The target is an anti-anti-sigma factor from Actinomycetes. The site is a largely hydrophobic patch formed by helices and adjoining loops, bordered by polar and charged side chains.

Target sequence: MPDRLEPIPSPCVCSESWHDTTVVVSCAGAIDMVTAPTLQQVIAAALKKQPTAVIVDLTDTELLASYGMSVLVETHQQLIPEVPLVVVADGPITRRPLELVGLADVLTIRPNLGAAFDELQTTTD

The starting binder, a 115-residue nanobody: QLQLVESGGGLVQAGGSMRLSCAASRNVEGFLMGWHRQAPGKQRELVAKILLSWTVYADSVKGRFTISRDNTKNTVYLQMNSLKVEDTAVYYCAAFDIFGEKEYWGQGTQVTVSS

Folding the sequences together gives this model.
């Protein structure tokens, strides 16, 4: 049993970058009970700058626990319907857990940044 | 190993209320918890689910049922108001370990709504 193999809580490295009025919040490492508040804080700081769209990019995320999923849901609920949110997630670490809990029915999930920007262009037209 | 024990079922008049409880044998805070029901001759269906504070309800129960949790007691609740005869079913508590991809089920509690 992998109780000793659970990820050691390490700093989630979350950052924001801007493409015109769209903010991309990127997270590397583990998003768990200890680090999910860091993600929430970076998103909150980004939202104060009034983006017209938000991408949360989990490409480099190595663990997405329920606490991280909760931050994504809260962000979604805060932004709809005025500001679109796209979550970039693919593979067994990020996309599969989101699908298993049913968040793929609620969140817009795309496999990479290119697809996320394509999604934002189609929804704003 | 996780065990789930439902309680609170029974007979109730249409229009009445009832609260179901699901006691888990250990901490389930990070689990996707849910209530399902199975009426005679029908397939088991989701009634409500909860992950931390995020909740989802079947359309047939929205506005009438509320799922909640008390993590200090390892317990999940289903408050059922404005009950209808159509709500008659065996209600099952379920827990889903997301990363283990493993489901756990209680043995169920009967809810009977009489007109």
């Amino acid at each position: 049993m992998p109780d000793r193999l659970e990820p050691i809580p390490s700093p989630c490295v979350c950052s924001e970058s801007w493409h015109d009025t769209t903010v991309v919040v990127s997270c590397a490492g583990a998003i768990d009970m200890v680090t999910a508040p860091t993600l929430q804080q970076v998103i909150a700081a980004a939202l104060k700058k009034q983006p017209t769209a938000v991408i949360v990019d989990l490409t480099d995320t190595e663990l997405l626990a329920s606490y991280g999923m909760s931050v994504l849901v809260e962000t979604h609920q805060q932004l709809i319907p005025e500001v679109p949110l796209v979550v970039v997630a693919d593979g067994p670490i990020t996309r599969r857990p989101l699908e298993l809990v049913g968040l793929a029915d609620v969140l817009t999930i795309r496999p990479n940044l290119g697809a996320a920007f394509d999604e934002l262009q189609t929804t704003t037209d | 190993q996780l065990q789930l024990v439902e309680s609170g079922g029974g007979l109730v008049q249409a229009g009445g209320s009832m609260r179901l409880s699901c006691a888990a044998s250990r901490n389930v805070e990070g689990f996707l918890m849910g209530w399902h029901r199975q009426a005679p001759g029908k397939q088991r269906e989701l009634v409500a689910k909860i992950l931390l504070s995020w909740t989802v309800y079947a359309d047939s129960v929205k506005g009438r049922f509320t799922i909640s949790r008390d993590n200090t007691k390892n317990t999940v609740y289903l408050q059922m108001n404005s009950l209808k005869v159509e709500d008659t079913a065996v209600y099952y508590c379920a827990a889903f370990d997301i990363f283990g991809e493993k489901e756990y089920w209680g043995q169920g509690t009967q809810v009977t709504v009489s007109s």

All structures and binding effects described here were computed, and none was measured. Numbering runs sequentially along each chain and follows no antibody scheme. Each candidate was made from the best design so far, the reference, and compared with it.

The first candidate carried Trp54→Ile in CDR2, and predicted affinity fell sharply. The tryptophan had lain against target Val73, Val101, Gly102 and Leu103, whereas with isoleucine the binder could not be placed reliably. A small branched side chain probably could not cover what the broad indole had.

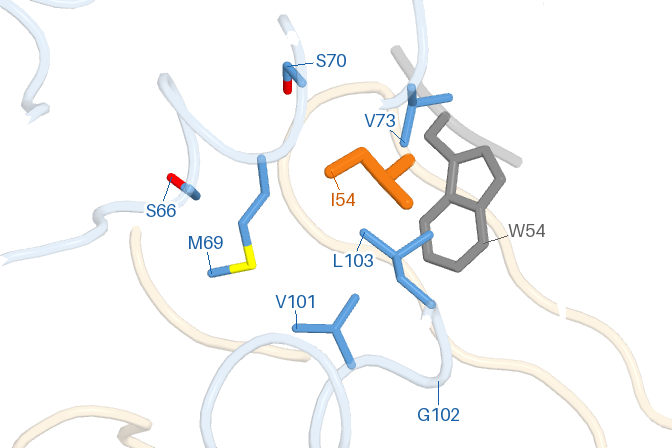
Trp54→Ile, with the old side chain in gray, the new one in orange and target residues, including Val73, Val101 and Leu103, in blue. Dashes in these pictures mark polar contacts in a single prediction; the discussion ignores those that don't recur across predictions.

Ile98→Gln with Glu101→Leu, both in CDR3, had a strongly negative predicted effect. Binder Ile98 had rested on target Pro97 and Val101, while Gln98 made a backbone-to-backbone hydrogen bond with target Ser66. Binder Glu101 had formed a salt bridge with target Arg96 and touched target Leu100, and leucine kept neither contact. CDR2 also lost some packing, so the damage may have been both hydrophobic and electrostatic.

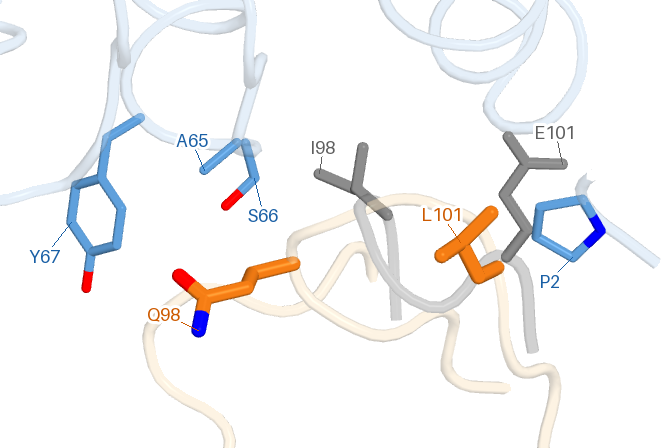
Ile98→Gln and Glu101→Leu, with the old binder laid onto the new pose, near target Ala65, Ser66 and Tyr67.

With Leu32→Ile in CDR1 and Phe99→Tyr in CDR3, computed binding went far down. Binder Leu32 had touched target Val101, and Phe99 had sat against target Leu63, Leu64, Ala65 and Pro97. No dependable pose emerged, and either the altered branching or the added hydroxyl could have been responsible.

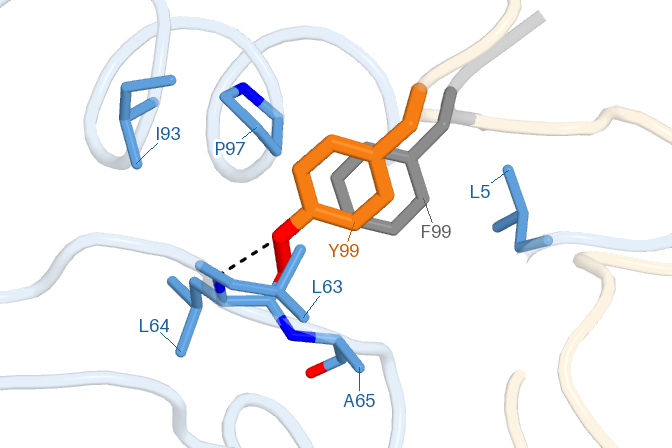
Phe99→Tyr beside target Leu63, Leu64, Ala65 and Pro97.

Ile98→Trp alone was expected to hurt badly. Isoleucine had fitted against target Pro97 and Val101, but tryptophan left the binding mode uncertain. The likely reading is that this spot had too little room for an indole.

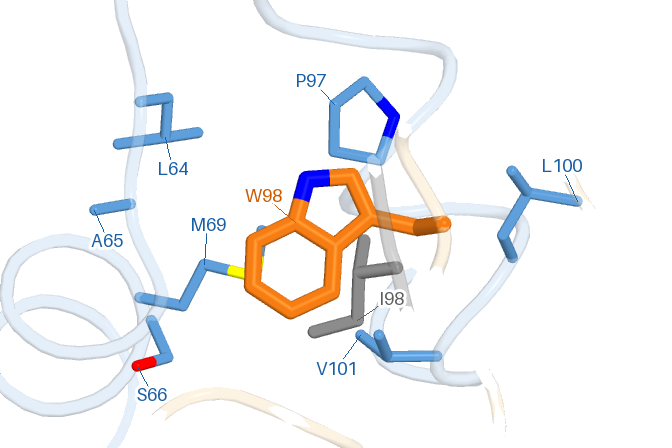
Ile98→Trp among target Met69, Pro97, Leu100 and Val101.

The candidate pairing Leu51→Phe in CDR2 with Ile98→Leu was far inferior by the score. Binder Leu51 had contacted target Ser66, Met69 and Val101, sharing that valine with binder Ile98. Both replacements were hydrophobic, yet the model found no convincing complex, which suggests that shape mattered here as well as chemistry.

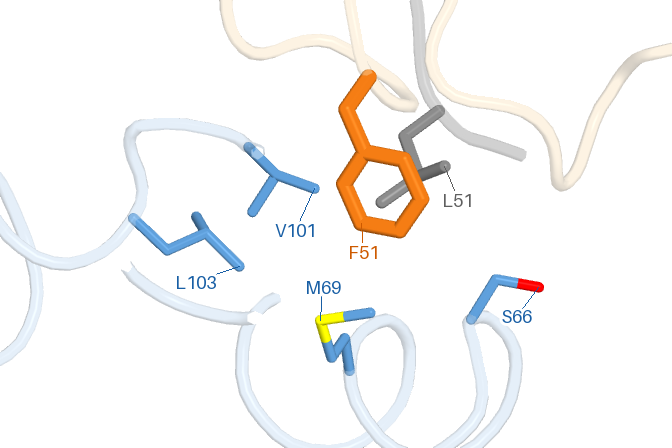
Leu51→Phe near target Ser66, Met69, Val101 and Leu103.

Phe99→Leu came next, and predicted affinity rose. Where the ring had packed against target Leu63, Leu64, Ala65 and Pro97, the new leucine only grazed target Leu64, so the contacts did not explain the gain. This candidate replaced the starting design as the reference.

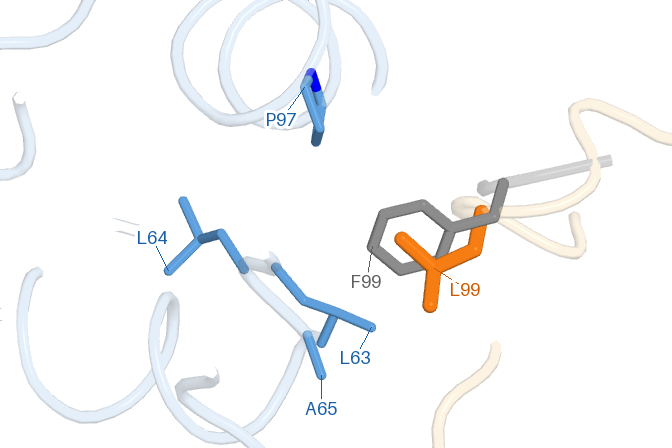
Phe99→Leu beside target Leu63, Leu64, Ala65 and Pro97.

Ser53→Thr in CDR2 left computed binding essentially unchanged. Both side chains just brushed target Ser70 and Glu74, so the extra methyl group apparently had little to engage. Serine stayed.

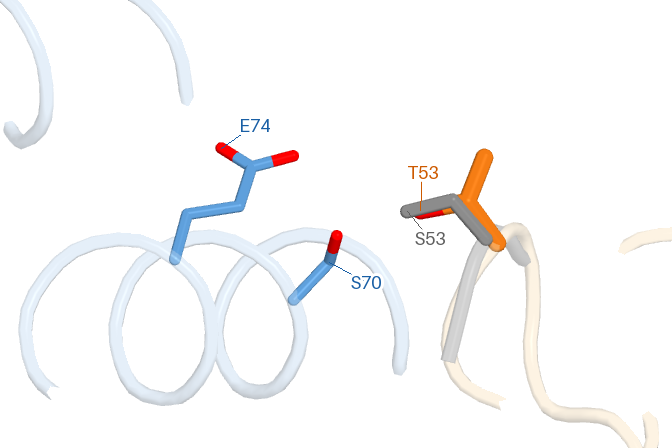
Ser53→Thr near target Ser70 and Glu74.

For Met33→Val in CDR1 together with Phe96→Leu in CDR3, the predicted effect was positive. Binder position 33 made no lasting target contact in either form, and at position 96 the ring's packing on target Leu100 dwindled to a light touch. The contacts offered no clear reason, and neither change could be credited alone. Both were carried forward.

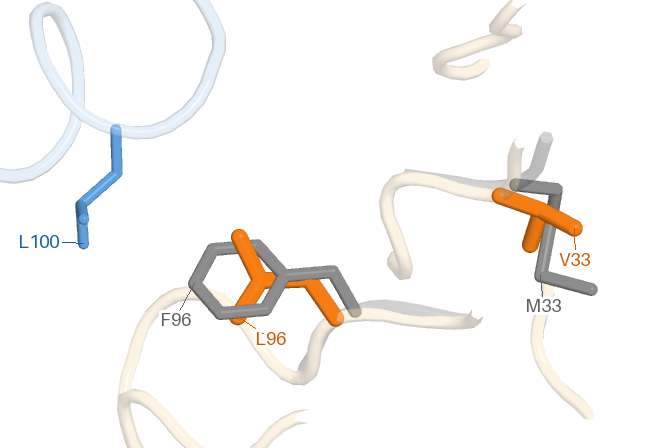
Phe96→Leu and Met33→Val, shown with target Leu100.

Lys49→Gly in CDR2 sent computed binding steeply down. The lysine had donated a hydrogen bond to the backbone of target Val101, and with glycine there was no trustworthy pose. That bond may have anchored the edge of the patch, although glycine could also have loosened the binder's own backbone.

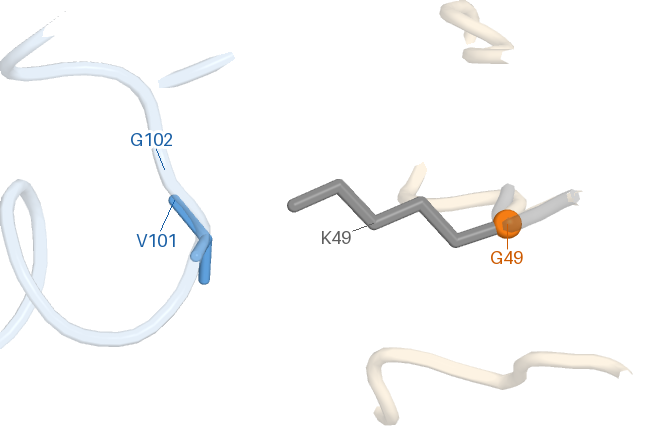
Lys49→Gly, with the variant laid onto the earlier design's pose, near target Val101 and Gly102.

When Leu51→Ile was combined with Leu52→Lys in CDR2, predicted affinity fell a long way. Binder Leu51 had lain on target Ser66, Met69 and Val101, and Leu52 on target Ser66 and Tyr67. Afterwards the binder's placement was unresolved. Branching nearer the backbone at 51 or a charge at 52 could have spoiled this packing.

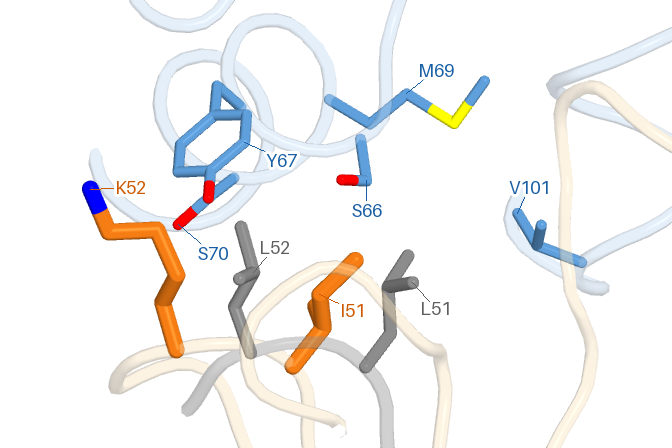
Leu52→Lys and Leu51→Ile beside target Ser66, Tyr67, Met69 and Val101.

Leu96→Tyr with Asp97→Glu in CDR3 was expected to hurt greatly. Tyrosine packed against target Leu100, which leucine had only skimmed, and binder position 97 still had no stable contact. Nearby, binder Ile98 traded target Pro97 for Met69 and binder Glu101 lost target Leu100, while Trp54 gained target Gly102. The tyrosine's contact may have come at its CDR3 neighbours' expense, though the two changes were not separated.

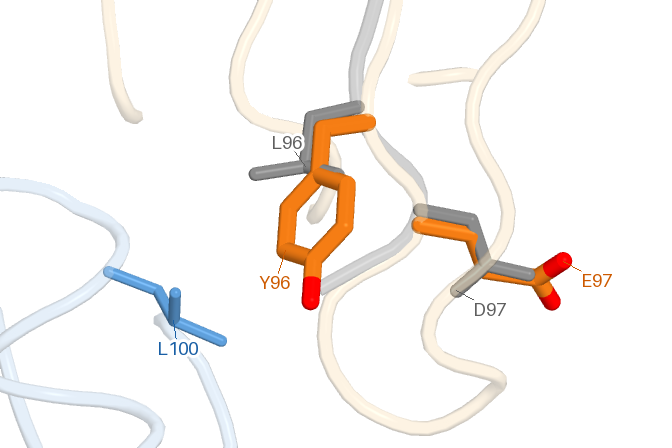
Leu96→Tyr and Asp97→Glu, shown with target Leu100.

The candidate with Leu52→Ile and Ile98→Val was superior by the score. Binder Ile52 kept target Ser66 and Tyr67 and added Ser70, while Val98 held target Pro97 and Val101 with one carbon fewer. Binder Leu96 now settled onto target Leu100, and Leu99 onto target Ala65. Together the changes seem to have let the loops sit more snugly, and both entered the reference.

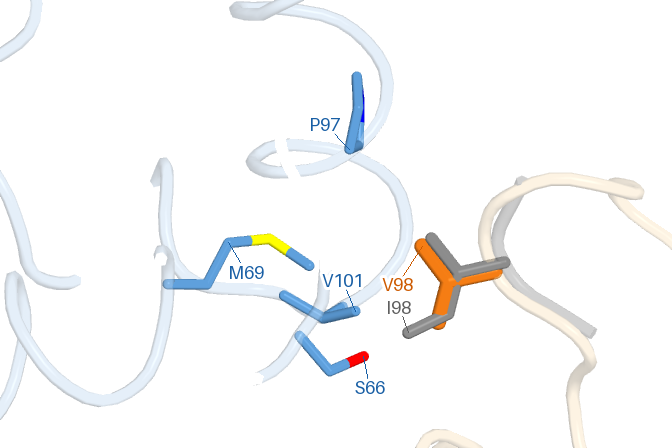
Ile98→Val among target Ser66, Met69, Pro97 and Val101.

Leu32→His had a large negative predicted effect. Histidine still touched target Val101, as leucine had, so no lost contact accounted for it. A flat, polar imidazole was presumably a poor partner for the valine's methyl groups.

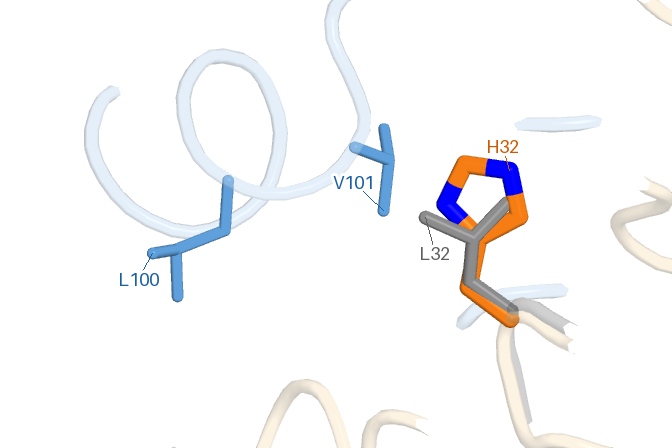
Leu32→His beside target Leu100 and Val101.

With Trp54→Ala and Glu101→Trp, predicted affinity fell heavily. Binder Trp54 had covered target Val73 and Leu103, whereas Ala54 touched target Ser70 and Val73 and made a backbone hydrogen bond to that serine. Binder Trp101 lay on target Pro97 and Leu100, without the glutamate's salt bridge to target Arg96. The pose shifted, giving binder Leu51 and Thr55 backbone hydrogen bonds to target Ser70 and Gln77, respectively, but costing binder Leu51, Val98 and Leu99 some packing. The new bonds apparently did not repay the losses.

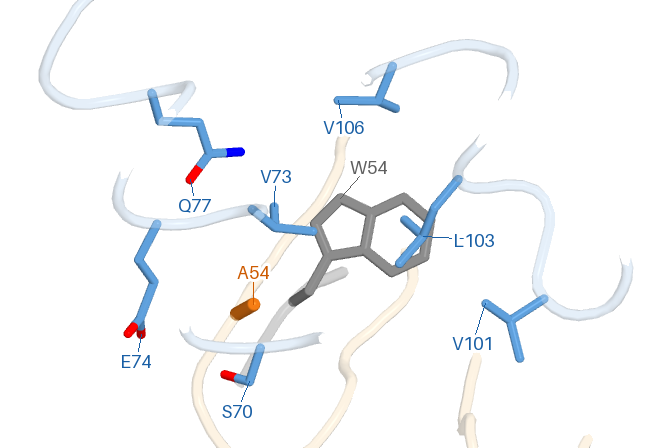
Trp54→Ala near target Ser70, Val73, Gln77 and Leu103.

Leu32→Ile together with the reversal Val98→Ile drove computed binding far down. Binder position 32 kept target Val101, and Ile98 reached target Met69 and Leu100 as well as Pro97 and Val101. However, binder Gly30 lost its backbone hydrogen bond to target Ser66, and Leu99 left target Ala65. The extra contacts may have reflected crowding, but either change could have disturbed the loops.

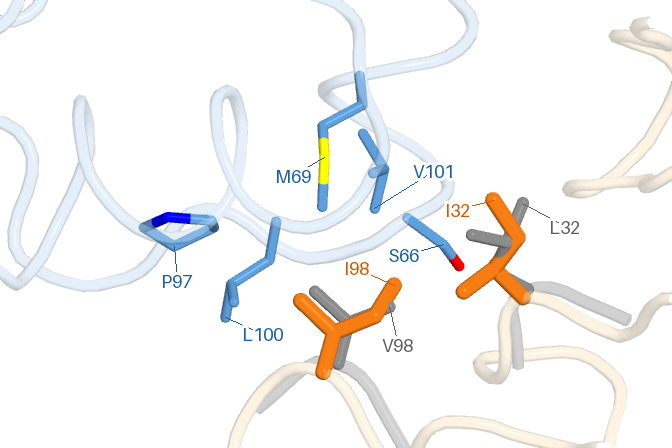
Val98→Ile and Leu32→Ile among target Met69, Pro97, Leu100 and Val101.

Leu96→Arg proved much inferior by the score. Leucine had rested on target Leu100, while arginine found no steady partner. Binder Val98 moved from target Pro97 to Ser66 and Met69, and binder Glu101 lost its packing on target Arg96 and Leu100. A long cationic side chain probably suited neither this nonpolar spot nor the target's nearby arginine.

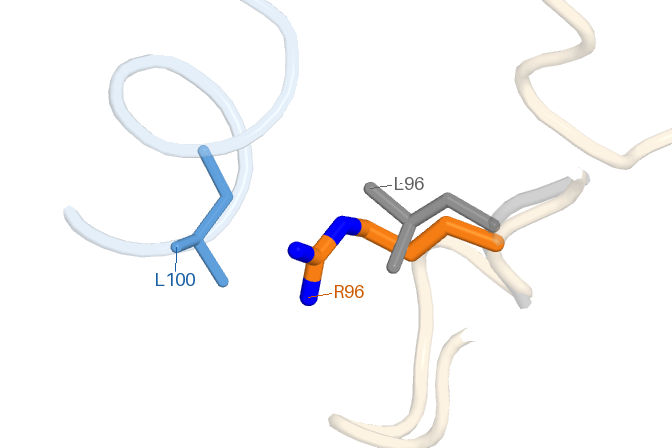
Leu96→Arg beside target Leu100.

After Leu32→Val, predicted affinity fell, though less than it had with histidine. Valine preserved the contact with target Val101, but binder Leu99 lost target Ala65. The shorter side chain seems to have offered suitable chemistry with a poorer fit.

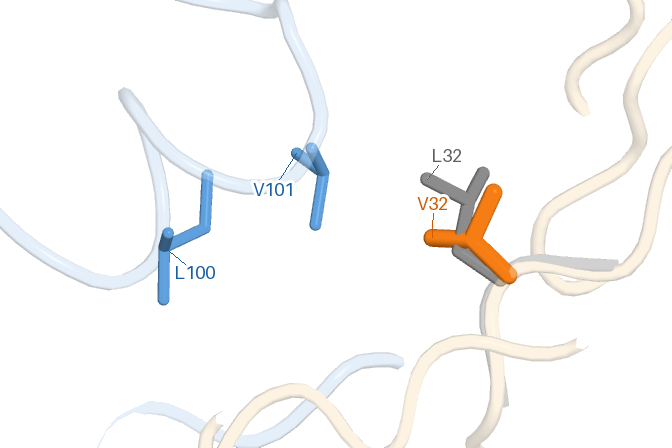
Leu32→Val beside target Leu100 and Val101.

Leu32→Thr with Ile52→Phe was expected to hurt severely. Threonine scarcely reached target Val101, on which leucine had packed, while phenylalanine retained target Ser66, Tyr67 and Ser70. Binder Glu29 lost both its hydrogen bond and its packing with target Tyr67, and Leu51 lost target Ser66. A small polar residue at 32, a bulky ring at 52 or both could have been the cause.

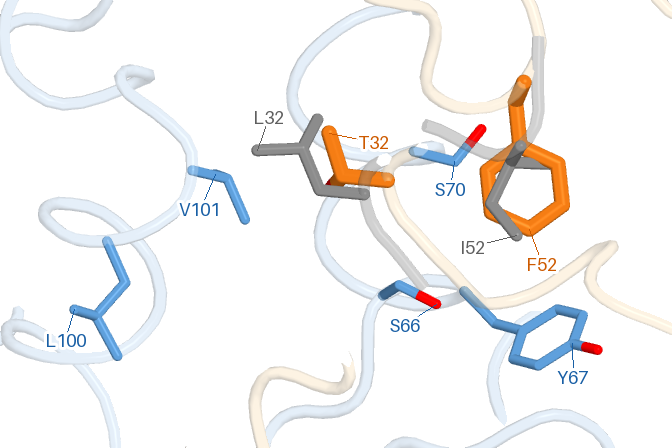
Ile52→Phe and Leu32→Thr near target Ser66, Tyr67, Ser70 and Val101.

Ser53→Thr recurred on the current reference, and its predicted effect was again neutral. Either residue made only glancing contact with target Ser70 and Glu74, consistent with a peripheral position. The reference stood.

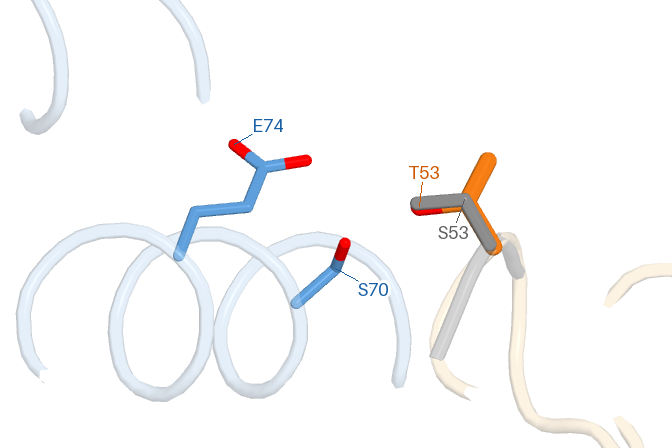
Ser53→Thr alongside target Ser70 and Glu74.

The best design overall carried Met33→Val, Leu52→Ile, Phe96→Leu, Ile98→Val and Phe99→Leu. Its predicted binding was far better than that of the start, and its interface was modelled with confidence.

Final sequence: QLQLVESGGGLVQAGGSMRLSCAASRNVEGFLVGWHRQAPGKQRELVAKILISWTVYADSVKGRFTISRDNTKNTVYLQMNSLKVEDTAVYYCAALDVLGEKEYWGQGTQVTVSS

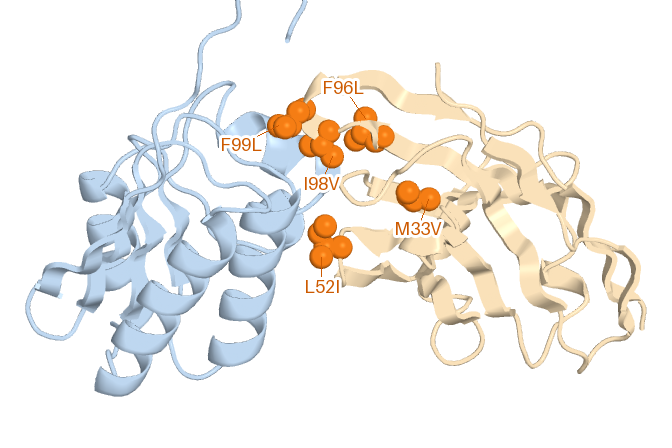
The whole final complex, with the target in pale blue, the binder in pale orange and the side chains that differ from the start as orange spheres.

Taken together, the predictions favored a binder that surrounded target Val101 with closely fitted aliphatic side chains: Leu32, Leu51 and Val98. Around that core they favored binder Ile52 against target Ser66, Tyr67 and Ser70, Leu96 on target Leu100, and leucine over phenylalanine at 99, beside target Leu63 and Ala65. The preferences for Ile52, Leu96 and Val98 over the starting residues came from paired changes, as did all the evidence at 51. A large aromatic was favored at binder position 54, where tryptophan covered target Val73 and Leu103.

The favored interface also kept its polar contacts: binder Lys49 to the backbone of target Val101, binder Glu101 to target Arg96, and binder Glu29 and Gly30 to target Tyr67 and Ser66. Of these binder residues, only Lys49 was changed alone. Position 53 accepted serine or threonine. The predictions argued against shrinking Trp54, removing the Lys49 side chain, shortening Leu32 or making it polar, putting a bulky ring at 98 or a positive charge at 96, and gaining contacts at one position while dislodging its neighbours.